# Side-chain swaps in a nanobody designed against a threonyl-tRNA synthetase editing domain-containing protein

The target was a threonyl-tRNA synthetase editing domain-containing protein from Gammaproteobacteria.

Target sequence: MKLLVFHAKSFRFEPEKRSSELGPEAPPPGSSEITDALVAFVHCEPRDANRRDAVIKQAVKYFEWLSRKRELSKFLLHSFAHLDEERAPPEVALDLLGTLAEQLRGKGFEVLETPFGWSLSWTLATPGHPHAKTFKVL

Starting nanobody, numbered sequentially along the chain: QVQLVESGGGLVQAGGSLRLSCAASGITFSDYYMAWYRQDPGKQRALVARIYFAGLTTYDDSVKGRFTISRDNAKNTVHLQMNSLKPEDTAVYYCNAVYPYIGVDYWGQGTQVTVSS

Predicted structure:
Amino acid sequence: MKLLVFHAKSFRFEPEKRSSELGPEAPPPGSSEITDALVAFVHCEPRDANRRDAVIKQAVKYFEWLSRKRELSKFLLHSFAHLDEERAPPEVALDLLGTLAEQLRGKGFEVLETPFGWSLSWTLATPGHPHAKTFKVL
Amino acid sequence: QVQLVESGGGLVQAGGSLRLSCAASGITFSDYYMAWYRQDPGKQRALVARIYFAGLTTYDDSVKGRFTISRDNAKNTVHLQMNSLKPEDTAVYYCNAVYPYIGVDYWGQGTQVTVSS
């Protein structure tokens, strides 16, 4: 699992086109925005299917650490299969993201998810410091 | 007002079957991830099964092959078919609905499942 995580001053998205039958038939109403949050672009890898519980546990620990380091308690998880040439099957990615979101919510974090299986337009505003983004391979 | 109402719990002998149902109201049901959780005395709720859009399902390893989650978006219902029940399946079972886009979830009141040896 590859994680590209931003300190977002704001992240706004709008669903534009359904790209998978795993996605909802209708988009969420209107545009969505989160502010002062950790926005994670999550690339699920083929090997993650064989170590599901372990990679989720590692991801939760990494996000807990980031939350303390950045003093942010809100997350947005976005499925983003463009950080490598190989990617997990869509069903595996949906399960990993949904489970990760659930476990973070169980830890008391506010967690939003972008609509899986939809192509989005989006904008991201980050502060201009070197810690405004991190990359982690799990 | 959002309501999740569980039914179908009860007492059953080991090796038996139960079918839990959860009726949802006050939500656009097709926009929600649906799940069943269980709670043992003195423990936190644990995921049993989840169903996503388009019928993708996930299960806790302890119930895989014995339990089947399903949803009927036309009737706003989610079900848990529980086969080959064991005494260790005894718990309160909760229906859960998650609207992931704003991070909101809802819980039912729970239904008791008791499996006797």

All structures and outcomes described here came from computation, and none was measured experimentally.

Trial 1. Pro100Glu replaced a CDR3 proline that rested against target Glu113 and shared a backbone-to-backbone hydrogen bond with it. The predicted effect was highly unfavorable for binding, and the starting design remained the baseline. The variant could not be placed reliably on the target. The swap probably loosened the loop, and it may also have brought a negative charge too near Glu113.

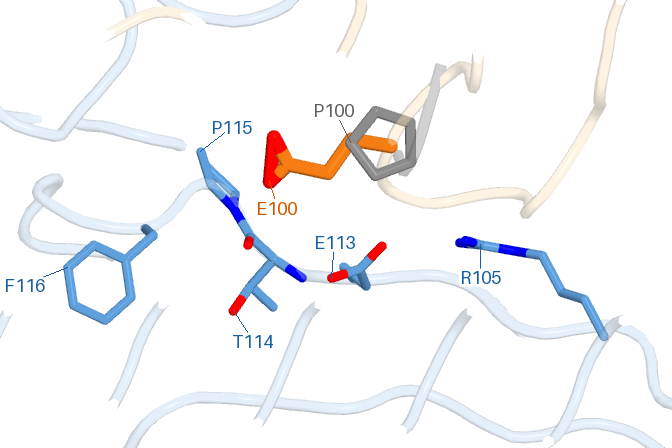
Pro100Glu laid onto the earlier pose, with the old side chain gray, the new one orange, and target Arg105 and Glu113 to Phe116 blue. In every panel, a dashed line is a polar contact in that particular model; some don't hold up in repeat predictions, and the text doesn't count them.

Trial 2. Gly103Leu added a side chain where CDR3 grazed target Arg105, Val111 and Leu112. It seemed to leave predicted affinity far lower and was discarded. No dependable binding orientation emerged, suggesting that the loop needed either the small size of glycine or its unusual backbone freedom.

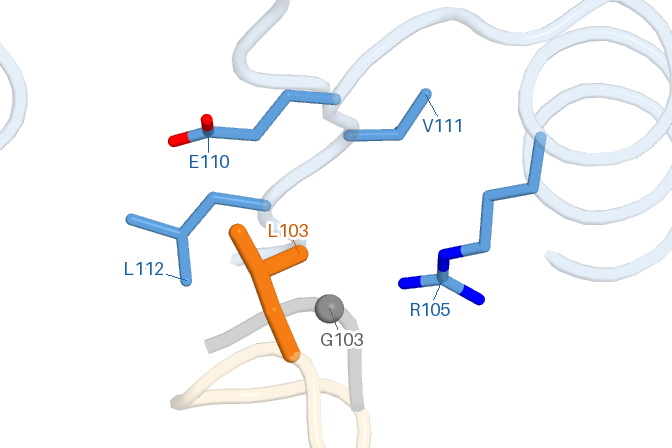
Gly103Leu beside target Arg105, Glu110, Val111 and Leu112.

Trial 3. Arg50Lys changed the CDR2 residue that formed a salt bridge with Glu102 on a target helix. In predicted binding, the variant was about on par with the baseline, and arginine was retained. Lys50 lacked the salt bridge and only brushed target Gly98 and Thr99. A positive charge in this area may have been sufficient without direct pairing.

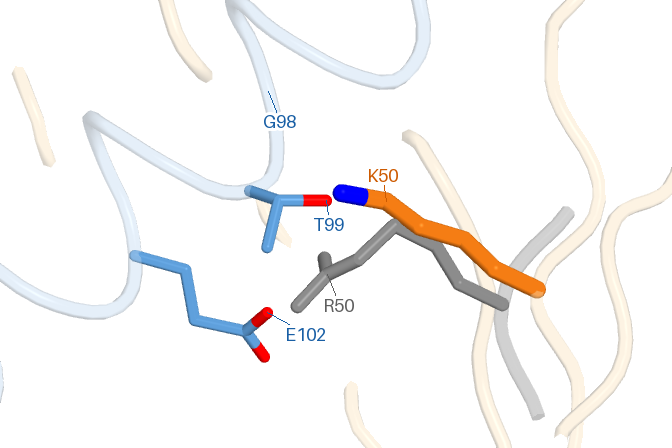
Arg50Lys with target Gly98, Thr99 and Glu102.

Trial 4. Pro100Ala put a small, uncharged residue in place of the CDR3 proline lying against target Glu113. The swap was expected to make binding much weaker and was dropped. The complex had no reliable arrangement. Because alanine fared as poorly as glutamate, loss of the proline ring was a likelier cause than charge. The ring restricts the backbone and may have held it ready for hydrogen bonding.

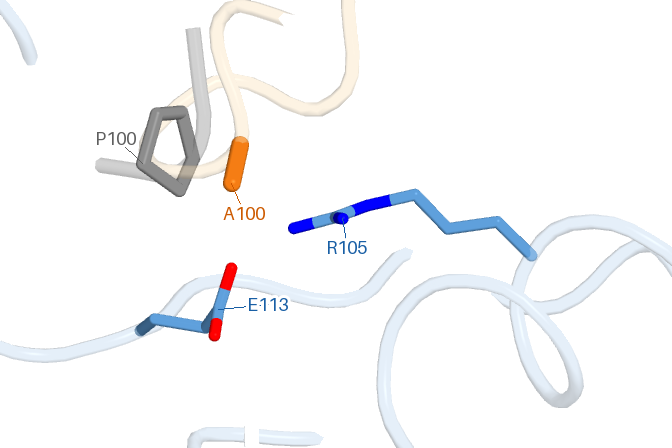
Pro100Ala with target Arg105 and Glu113.

Trial 5. Thr57Ala trimmed a CDR2 residue that had no persistent contact with the target. The computed effect was favorable for binding, and the variant became the baseline. Ala57 made no lasting contact either, so the contacts did not explain the gain.

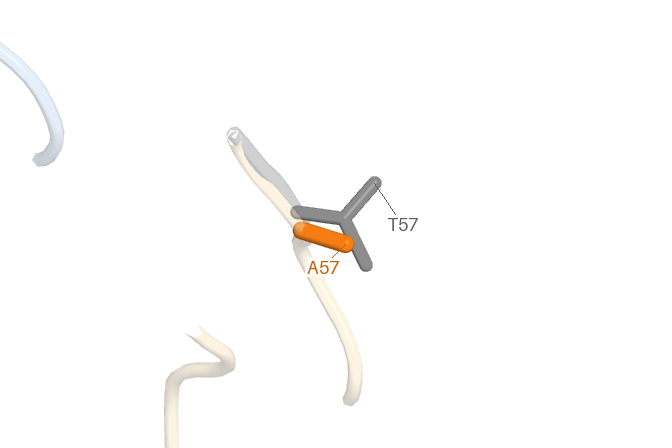
Thr57Ala, with no target residue near enough to be drawn.

Trial 6. Arg50Gln removed the charge from the CDR2 residue that lay against target Glu102 and formed a salt bridge with it. Modelled affinity appeared far lower, and the swap was rejected. The variant had no trustworthy placement on the target. Together with the tolerance of lysine, this suggested that positive charge near the acidic Glu102 mattered more than the exact side chain.

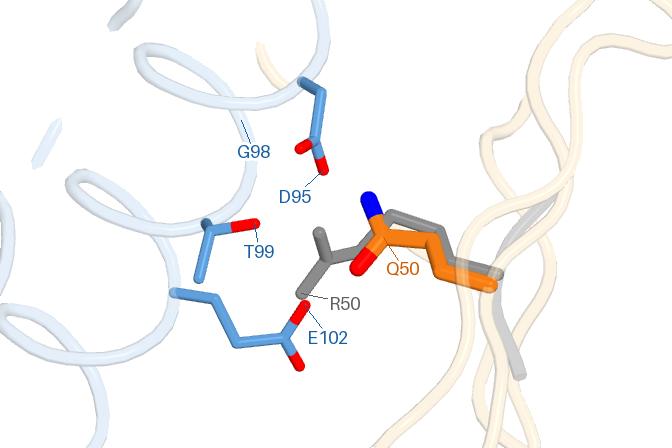
Arg50Gln near target Asp95, Gly98, Thr99 and Glu102.

Trial 7. Val98Ile slightly enlarged a CDR3 residue in marginal contact with target Arg105. The binder was predicted to be roughly equal to the baseline, which was left unchanged. Ile98 sat more fully against Arg105, but the added nonpolar contact apparently brought little net benefit.

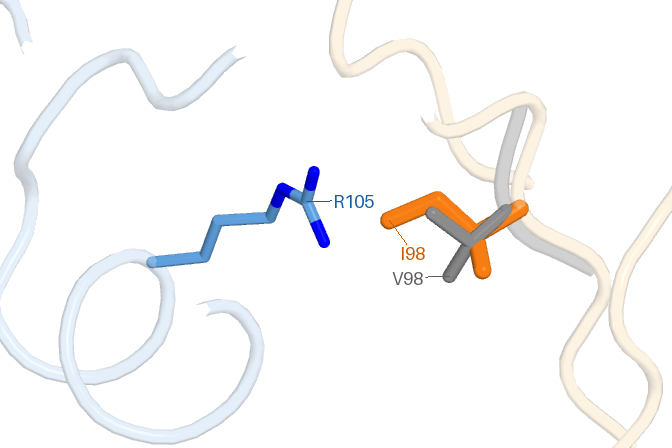
Val98Ile next to target Arg105.

Trial 8. Phe53Tyr added a hydroxyl to the CDR2 ring that rested on the target loop at Gly23 and Pro24. Binding was expected to be tighter, and the swap joined Thr57Ala in the baseline. Tyr53 kept the same partners, while binder Ala54 lost its packing against target Leu22. The hydroxyl may have suited a partly exposed site, although no new contact accounted for the gain.

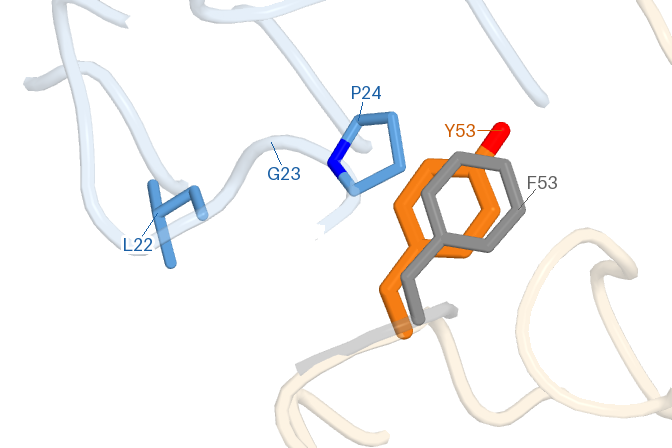
Phe53Tyr against target Leu22, Gly23 and Pro24.

Trial 9. Asp31Asn neutralized a CDR1 residue that lightly touched target Pro24. The predicted effect on binding was favorable, and the swap was carried forward. Asn31 skimmed more of the target loop, reaching Ala26, Pro27 and Pro28 as well. Elsewhere, binder Thr58 lost its packing on target Asp95, and binder Pro100 lost a backbone hydrogen bond to target Arg105. A neutral amide was plausibly easier than a carboxylate to draw out of water beside this proline-rich stretch.

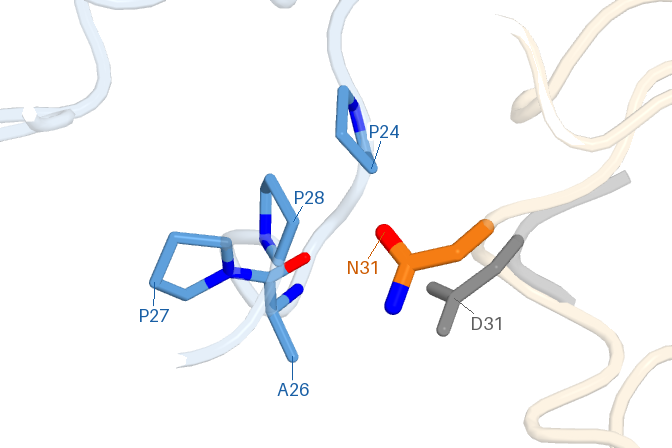
Asp31Asn alongside target Pro24, Ala26, Pro27 and Pro28.

Trial 10. Gly103Tyr placed an aromatic ring at the CDR3 position bordering target Arg105, Val111 and Leu112. It seemed to leave computed affinity lower, so glycine stayed. Tyr103 leaned against Arg105. That contact may have partly repaid the cost of losing glycine, which would explain a milder penalty than with leucine.

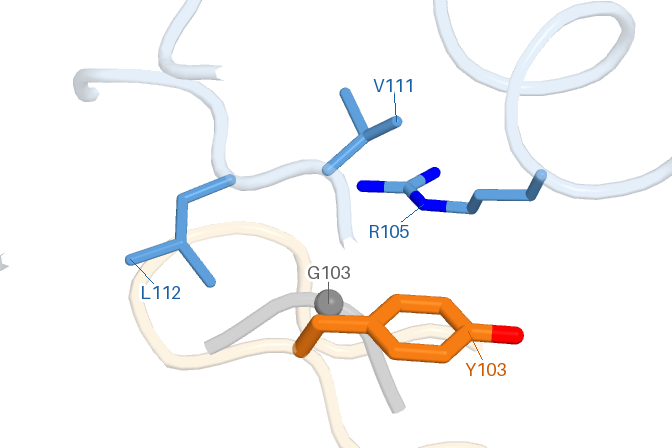
Gly103Tyr with target Arg105, Val111 and Leu112.

Trial 11. Ile102Thr introduced a smaller, polar residue where CDR3 made glancing contact with target Leu112. In predicted binding, the variant was superior to the baseline and replaced it. Thr102 lightly touched target Val111 and Leu112, and the backbone of binder Pro100 regained its hydrogen bond to target Arg105. Threonine may have let the loop settle better while keeping a branched shape like that of isoleucine.

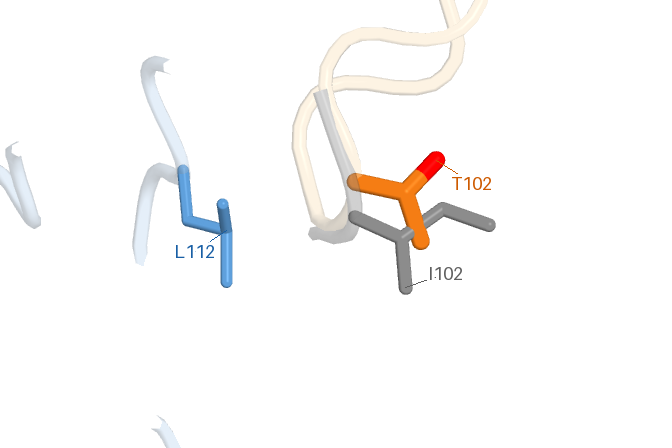
Ile102Thr beside target Leu112.

Trial 12. Val98Tyr put a large ring at the CDR3 position that just reached target Arg105. The swap was expected to weaken binding and was not kept. Tyr98 packed against Arg105 and hydrogen-bonded to the backbone of target Val111, while binder Asp105 gained a salt bridge with target Arg105. However, hydrogen bonds from binder Asn31, Tyr52 and Pro100 to target Ala26, Asp95 and Arg105, respectively, disappeared. Accommodating the ring probably shifted the binder, trading local gains for losses across the CDRs.

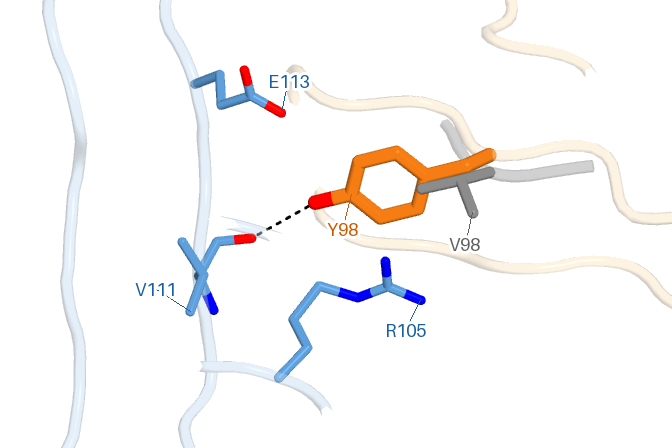
Val98Tyr with target Arg105, Val111 and Glu113.

Trial 13. Gly103Val introduced a branched side chain at the CDR3 glycine, which now grazed target Arg105 and Val111. The modelled effect was strongly unfavorable for binding, and the baseline stood. Val103 lay against target Glu110 instead. Since the larger tyrosine had cost less than valine or leucine, bulk alone was an unlikely explanation, and the loop probably depended on a backbone shape best suited to glycine.

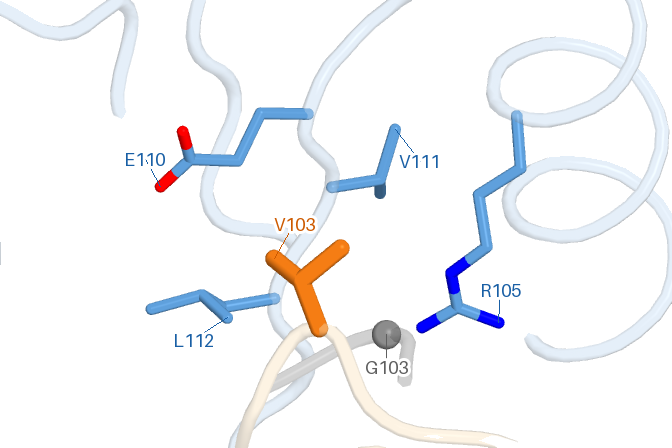
Gly103Val near target Arg105, Glu110, Val111 and Leu112.

Trial 14. Tyr33Ser removed a CDR1 ring that both packed against target Glu113 and hydrogen-bonded to it. Predicted affinity appeared lower, and tyrosine was retained. Ser33 had no stable target contact, presumably being too short to reach. Binder Asn31 and Arg50 also lost their respective hydrogen bonds to target Ala26 and Thr99. Renewed packing of binder Thr58 on target Asp95, and separation of binder Arg50 from the like-charged target Arg52, evidently did not compensate.

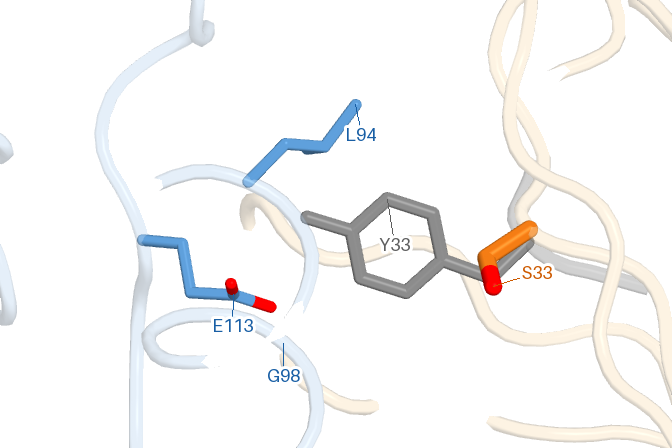
Tyr33Ser with target Leu94, Gly98 and Glu113.

Trial 15. Ala54Asp put a charge on a CDR2 residue that, in the current baseline, again rested against target Leu22. In computed binding, the variant was inferior and was set aside. Asp54 still met Leu22, but hydrogen bonds from binder Arg50 to target Thr99 and from binder Tyr52 to target Asp95 were lost, although Arg50 was no longer close to target Arg52. A carboxylate was probably a poor match for the nonpolar leucine and the neighboring target Glu21.

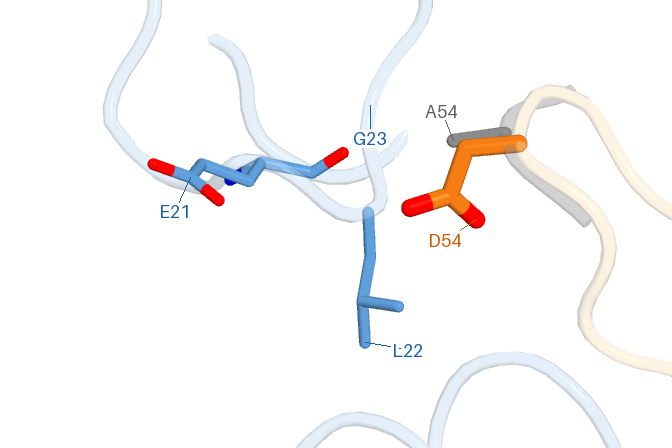
Ala54Asp beside target Glu21, Leu22 and Gly23.

Trial 16. Thr102Pro altered the CDR3 residue in light contact with target Val111 and Leu112. Binding was expected to be far weaker, so threonine stayed. Pro102 only brushed Leu112, while binder Tyr33 lost its hold on target Glu113 and framework Tyr37 lost its hydrogen bond to target Glu102. New packing appeared between binder Tyr101 and target Phe13 and Ser32, and between binder Thr58 and target Asp95. Proline likely reshaped CDR3 and changed how the whole binder sat.

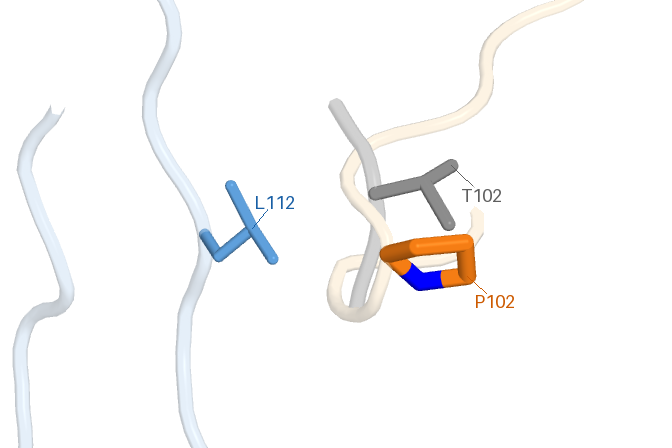
Thr102Pro next to target Leu112.

Trial 17. Tyr99Glu replaced a CDR3 ring that skimmed target Pro28 and Pro29. The predicted effect was very unfavorable for binding, and the swap was discarded. Glu99 made no sustained target contact. Binder Tyr101 gained packing on target Phe13, but binder Asn31 lost its hydrogen bond to target Ala26, and binder Tyr33 disengaged from target Glu113. Despite its slight direct contact, Tyr99 may have supported the neighboring CDR1 loop.

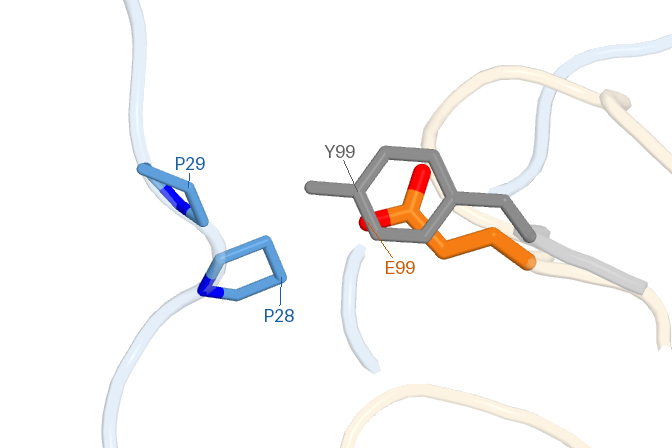
Tyr99Glu with target Pro28 and Pro29.

The best design overall carried Asp31Asn/Phe53Tyr/Thr57Ala/Ile102Thr. It was predicted to bind far better than the starting nanobody, and its interface was modelled with confidence.

Final sequence: QVQLVESGGGLVQAGGSLRLSCAASGITFSNYYMAWYRQDPGKQRALVARIYYAGLATYDDSVKGRFTISRDNAKNTVHLQMNSLKPEDTAVYYCNAVYPYTGVDYWGQGTQVTVSS

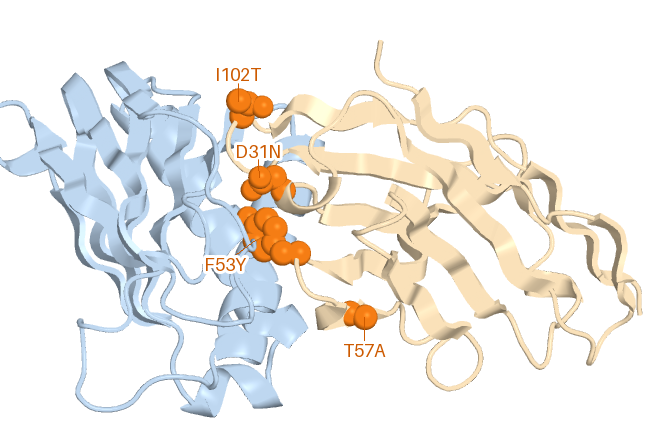
The final complex, with the target pale blue, the binder pale orange and the side chains that differ from the start as orange spheres.

Along the target strand bearing Glu113, the predictions favored a CDR3 of well-preserved shape. Binder Pro100 made backbone hydrogen bonds to target Glu113 and Arg105, and binder Tyr33 reached Glu113 from CDR1. Nearby, the preferred binder residues were valine or isoleucine at 98, tyrosine at 99, threonine at 102 and glycine at 103. Binder Tyr101, which was never varied, covered target Pro28, Thr114 and Pro115.

At the acidic target helix, the predictions favored a positive side chain at binder position 50, near target Glu102. Binder Tyr37 and Tyr52 added hydrogen bonds to target Glu102 and Asp95, respectively, and binder Leu56 lay against target Glu91 and Leu94, although these binder positions went untested. Beside the proline-rich target loop, uncharged binder residues were preferred: Asn31, which in the final model hydrogen-bonded to the target Ala26 backbone, Tyr53 on target Gly23 and Pro24, and Ala54 on target Leu22. Alanine was also favored at binder position 57, with no contact to explain it.

The predictions argued against acidic residues at binder positions 31, 54, 99 and 100, loss of the charge at 50, a short side chain at 33, a large ring at 98, proline at 102, and replacing Pro100 or Gly103. They favored modest swaps that left the main contacts in place over bulkier ones that added local contact.